# Point mutations in a minibinder against a peptidase

Target peptidase: MMKLNNGGKLPNKFKIANQEITVIIEDSLPNNDYGYFCDATNTIKLARTVKSEYEGNVSMSDEQLRNTFYHELFHVFQFYYNNEFNEIQAQVYANFMCEFIETTEEPF

Starting minibinder: MEFKMNEEEQEAALAFLKIFKQIFKSMAEDEEEKEEIEEYFDEVIEEVKEDPSSVREVMMVFFLIYEEIFN

Computed backbone of the complex, before any changes:
Amino acid sequence: MMKLNNGGKLPNKFKIANQEITVIIEDSLPNNDYGYFCDATNTIKLARTVKSEYEGNVSMSDEQLRNTFYHELFHVFQFYYNNEFNEIQAQVYANFMCEFIETTEEPF
Amino acid sequence: MEFKMNEEEQEAALAFLKIFKQIFKSMAEDEEEKEEIEEYFDEVIEEVKEDPSSVREVMMVFFLIYEEIFN
Repeated sequence: MMKLNNGGKLPNKFKIANQEITVIIEDSLPNNDYGYFCDATNTIKLARTVKSEYEGNVSMSDEQLRNTFYHELFHVFQFYYNNEFNEIQAQVYANFMCEFIETTEEPF
Repeated sequence: MEFKMNEEEQEAALAFLKIFKQIFKSMAEDEEEKEEIEEYFDEVIEEVKEDPSSVREVMMVFFLIYEEIFN
């Protein structure tokens, strides 16, 4: 198992397409979202907790935060380079990135 | 490496590669570099279309994007 804090921290900002993107982890987000990208502010927000109907507030694992980050990162790519959002693509991208990171712990 | 893409993953991978092509072209210094990038990605796209086990090529592109963003 690879933890985000041990295998690499999420960036708090980065640049792409000459845009500075900010990454913020908040306690919770509107609409009980796991995360979102706001193009008006160039900000990715990730939720530390979400509400479960049966579990109360559920704390997101480092693995879930990483998955959510790559999901929203792909929306940044879509926004600036394709002007189109697609949730299936973003989730497949997130799953591939997380799987790649987890499976490349050993050097080639 | 026994990782293989199903049809939905393959379609998504092709969409990734098209977007990533544009990202790398936008960072190109001149039109010659843009053409080289276009040609490279078109070859990778065709390889992915023909072989769903070509996930290694997709992951290498993901790695390159990751390095560009975080370095």

All structures and effects on binding were computed predictions, not measurements.

## F63Y

With F63Y, binding was expected to stay level with the starting design, which remained the baseline. In binder helix 3, Phe63 lay against target Phe100, and Tyr63 did the same, while binder Met60 gained a contact with target Phe108. The added hydroxyl apparently contributed little.

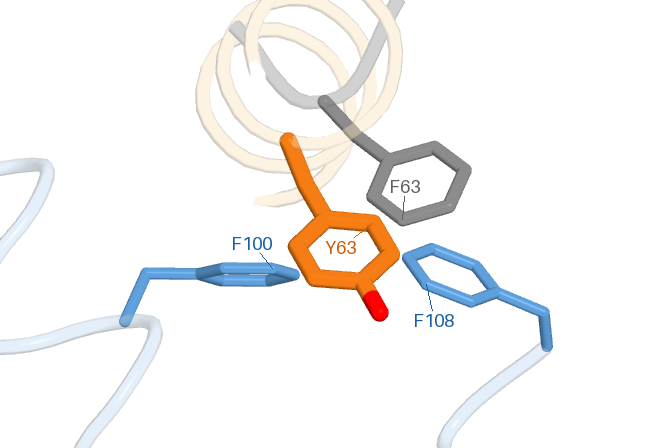
F63Y beside target Phe100 and Phe108, with the old side chain in gray, the new one in orange and target residues in blue. Throughout, dashed lines are the polar contacts of just the one model drawn; the text goes by what most predictions agree on, which may be fewer bonds.

## F63H

F63H was tried, and modelled binding held steady. His63 kept the contact with target Phe100 and also reached Phe108, while binder Glu9 picked up target Val92. The site seemed to accept aromatic rings of differing polarity. Phe63 was retained.

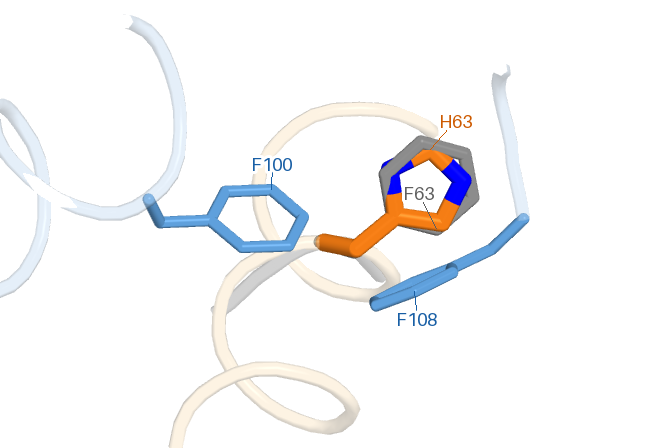
F63H with target Phe100 and Phe108.

## E9I

As a result of E9I, predicted affinity decreased. Glu9, in binder helix 1, had rested on target Phe96, but the mutant could not be placed reliably on the target, leaving its contacts unknown. A β-branched side chain may have suited this helical site less well than flexible glutamate. The mutation was discarded.

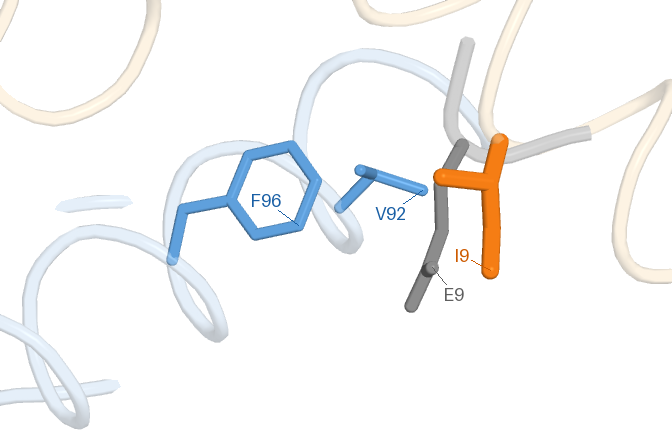
E9I with target Val92 and Phe96.

## F3M

The F3M mutant was expected to bind about as well as the baseline and was not adopted. In the binder's N-terminal loop, both Phe3 and Met3 touched target Glu99, suggesting that the ring was dispensable. Elsewhere, binder Glu9 gained target Val92, and binder Ile19 lost target Phe77.

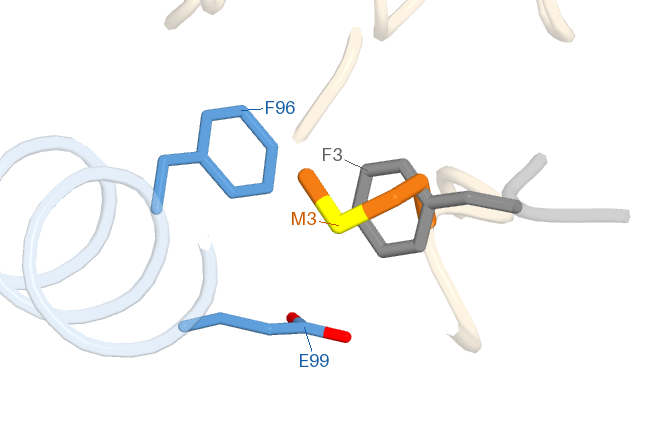
F3M with target Phe96 and Glu99.

## M59L

When M59L was tried, predicted binding was essentially unchanged. Met59, in binder helix 3, spanned target Phe96 and Phe100, whereas the shorter Leu59 reached only Phe96. Binder Tyr66 also lost target Tyr70. Neither loss appeared costly, and the baseline stood.

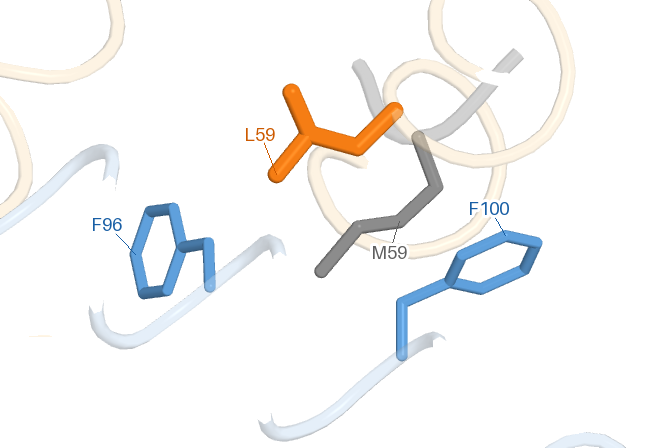
M59L with target Phe96 and Phe100.

## A12V

A12V lowered predicted affinity and was rejected. Ala12, in binder helix 1, sat against target Val92, and no dependable binding arrangement emerged for the mutant. Valine's two extra methyl groups may have crowded a close approach between the helices, or its lower helix propensity may have been responsible.

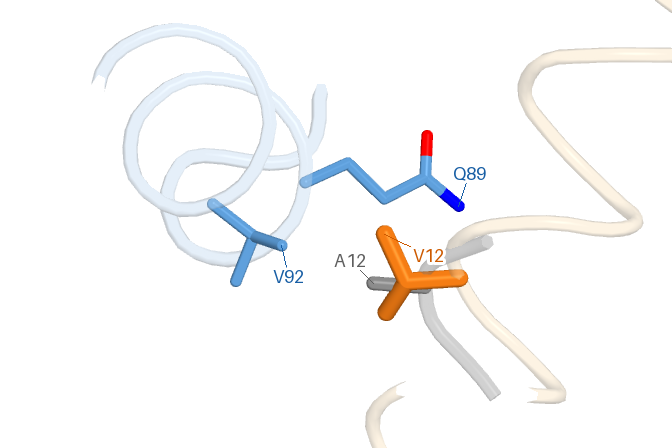
A12V with target Gln89 and Val92.

## F70N

With F70N, binding was expected to remain near the baseline. Phe70, at the end of binder helix 3, nestled against target Pro11, Phe14 and Phe69, whereas Asn70 only grazed target Met1, Pro11 and Tyr70. Binder Tyr66 gained target Ile101, but the contacts did not clearly explain why losing the ring was tolerated. The mutation was not kept.

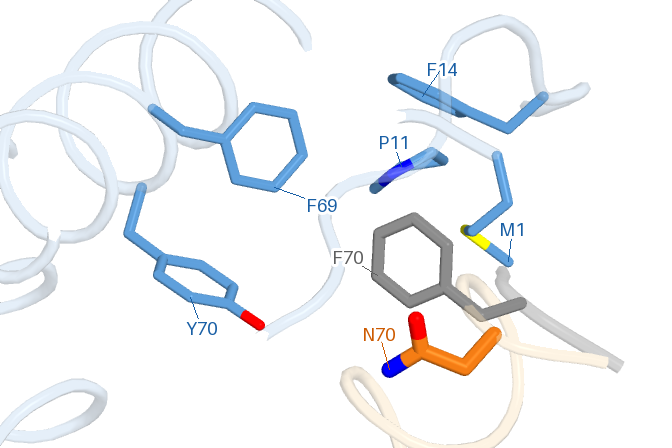
F70N with target Met1, Pro11, Phe14, Phe69 and Tyr70.

## E9F

E9F was tried, and modelled binding dropped. Although binder Glu9 adjoined the ring of target Phe96, an aromatic replacement yielded no trustworthy complex. Together with E9I, this suggested that the position favored a flexible, polar side chain over hydrophobic bulk, whether branched or aromatic. Glu9 stayed.

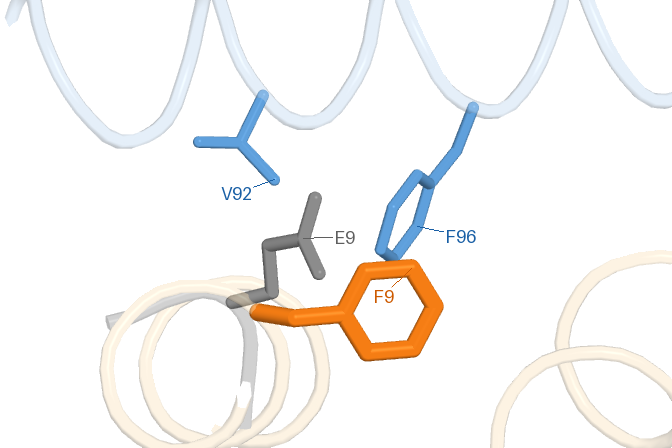
E9F, overlaid on the earlier design's pose, with target Val92 and Phe96.

## I23M

Predicted affinity held after I23M. In binder helix 1, Met23 met the same target residues as Ile23 (Ile16, Phe77 and Tyr81), and binder Glu9 gained target Val92. Either nonpolar side chain appeared adequate for this patch, and the baseline was unchanged.

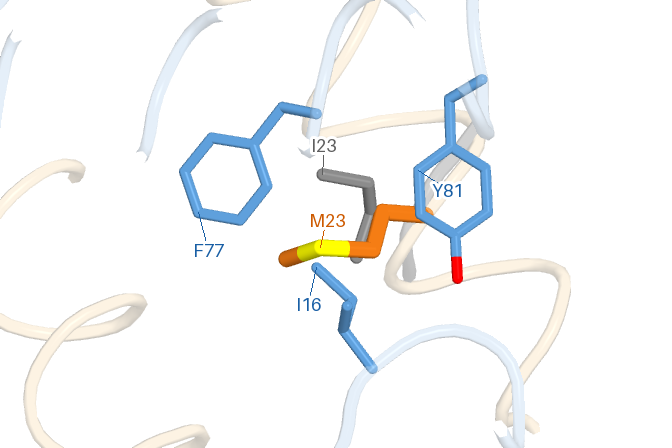
I23M with target Ile16, Phe77 and Tyr81.

## I19T

The I19T mutant was expected to bind more weakly than the baseline and was set aside. Ile19, in binder helix 1, lay among target Phe74, Phe77, Gln78 and Asn82, while the mutant's placement was uncertain. The smaller, polar threonine probably covered the two aromatic rings less effectively.

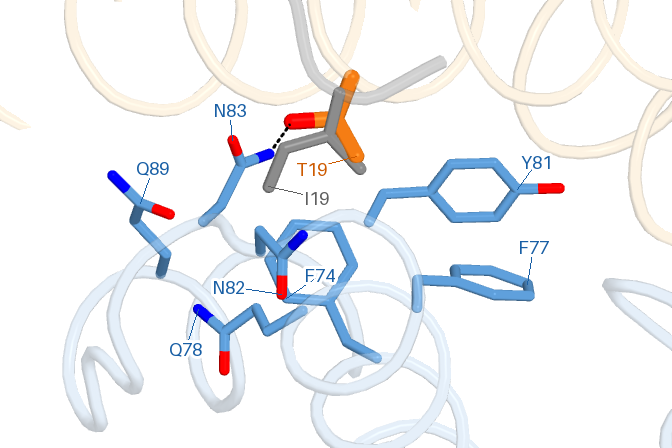
I19T with target Phe74, Phe77, Gln78, Tyr81, Asn82, Asn83 and Gln89.

## F62M

F62M was tried, and modelled binding rose sharply. In binder helix 3, Met62 contacted target Tyr93, Phe96 and Met97, just as Phe62 had. Binder Glu9 gained target Val92, and binder Ile23 lost target Ile16.

These contacts alone did not explain the large gain, since the Val92 contact had also appeared in neutral mutants. Plausibly, flexible methionine fitted among the target's bulky side chains better than a rigid ring while keeping the site nonpolar. This mutant became the baseline.

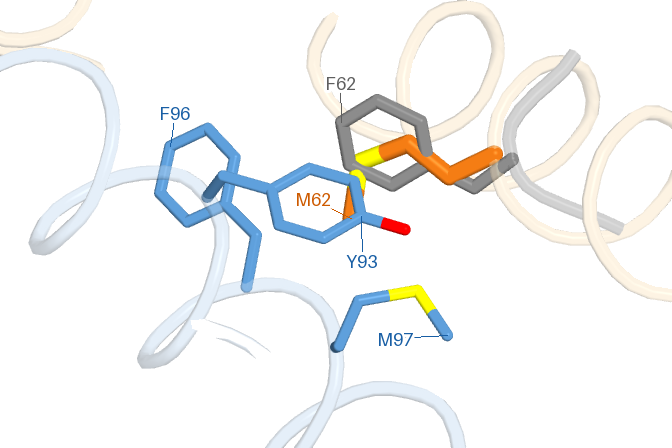
F62M with target Tyr93, Phe96 and Met97.

## M62Q

As a result of M62Q, predicted affinity fell far below the new baseline. Binder Gln62 kept target Tyr93 and Met97 but lost Phe96. Binder Glu9 also parted from target Phe96, and binder Tyr66 from target Met97. Glutamine resembles methionine in length and flexibility, so the likely cost was a polar amide in hydrophobic surroundings. Met62 was retained.

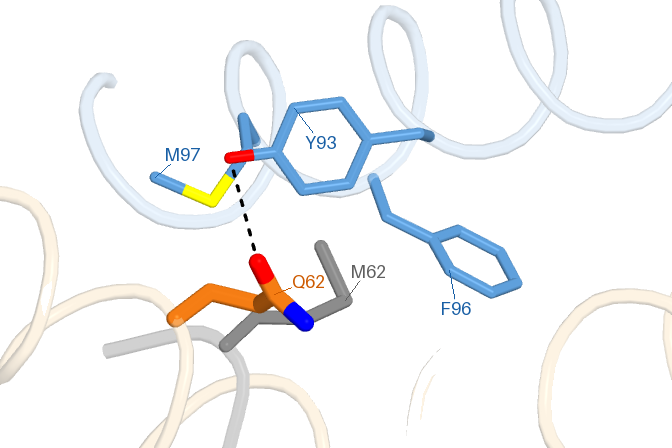
M62Q with target Tyr93, Phe96 and Met97.

## F20L

With F20L, binding was expected to decrease greatly. Phe20, in binder helix 1, had engaged an aromatic cluster of target Phe74, Phe77 and Tyr93. The mutant's contacts could not be assigned with confidence, but leucine presumably lacked the size and flat face to fill that cluster. The mutation was dropped.

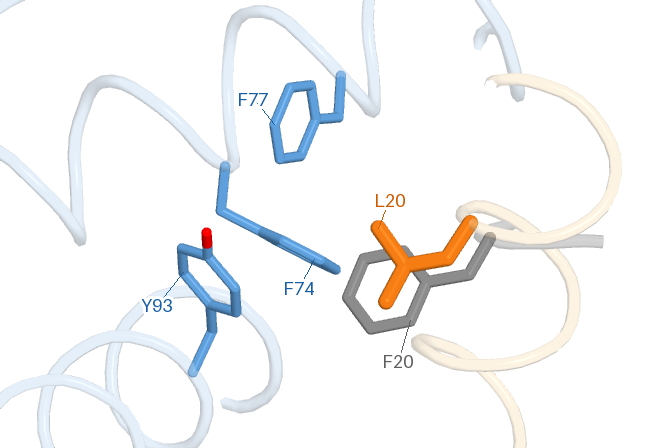
F20L with target Phe74, Phe77 and Tyr93.

## I69V

When I69V was tried, modelled binding dropped steeply. In the baseline, Ile69 of binder helix 3 bridged target Phe14 and Ile16, on a strand, and Phe77, on a helix. Val69 reached only Phe14, suggesting that a side chain one carbon shorter could not span the gap. Ile69 was kept.

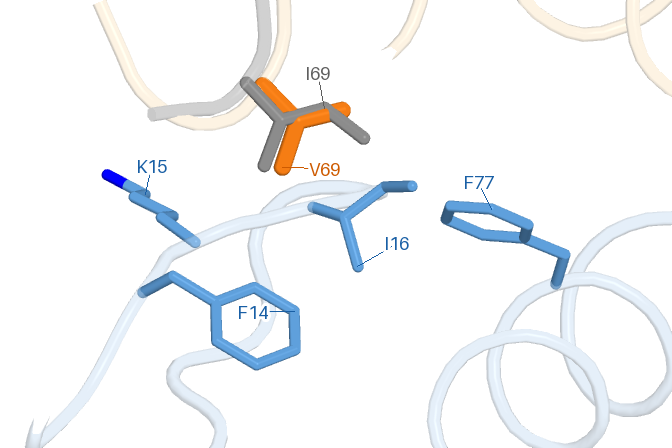
I69V with target Phe14, Lys15, Ile16 and Phe77.

## Y66H

Y66H increased predicted affinity. Tyr66, in binder helix 3, had contacted target Tyr70, Leu73, Met97 and Phe108. His66 gave up Leu73, kept the others and formed a hydrogen bond to target Tyr70. Binder Met1 also gained target Glu99. The smaller ring may have helped by positioning a nitrogen for that bond while preserving most of the packing. Y66H joined F62M in the baseline.

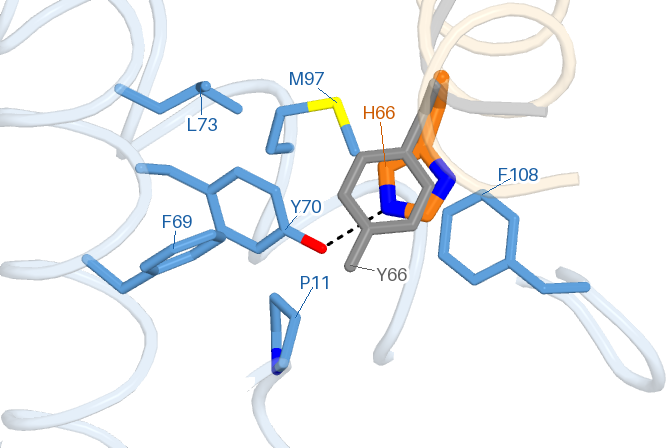
Y66H with target Pro11, Phe69, Tyr70, Leu73, Met97 and Phe108.

## M59L revisited

Added to the updated baseline, M59L was again expected to leave binding level. This time binder Leu59 touched both target Phe96 and Phe100, as Met59 did. The two residues thus appeared interchangeable in both backgrounds, and Met59 remained.

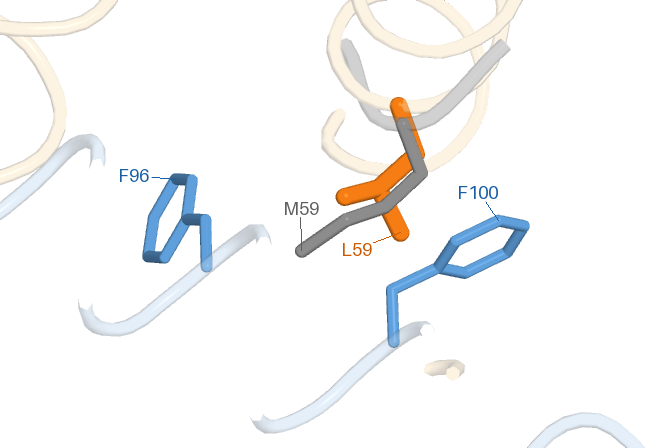
M59L with target Phe96 and Phe100.

## Final design and target preferences

The best design carried F62M and Y66H and was predicted to bind far better than the starting minibinder.

Final sequence: MEFKMNEEEQEAALAFLKIFKQIFKSMAEDEEEKEEIEEYFDEVIEEVKEDPSSVREVMMVMFLIHEEIFN

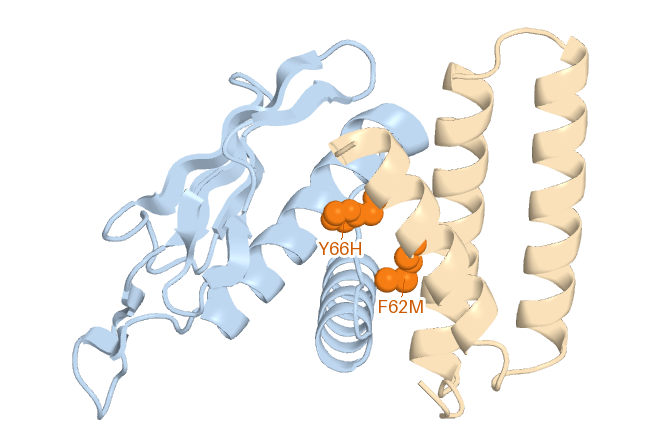
The final complex, with the target in pale blue, the binder in pale orange and the F62M and Y66H side chains as orange spheres.

The predictions favored closely fitted hydrophobic side chains on binder helices 1 and 3, facing the target's largely aromatic surface. Binder position 62 did best with flexible, nonpolar methionine against target Tyr93, Phe96 and Met97, and position 66 with a histidine hydrogen-bonded to target Tyr70. Around target Phe77, the interface appeared to depend on the binder's aromatic Phe20 and aliphatic Ile19 and Ile69. Binder positions 3, 23, 59, 63 and 70 tolerated the replacements tried without benefit.

The binder changes to avoid, according to the predictions, were smaller side chains at 19, 20 or 69, a polar amide at 62, large hydrophobic residues in place of Glu9, and added bulk at Ala12.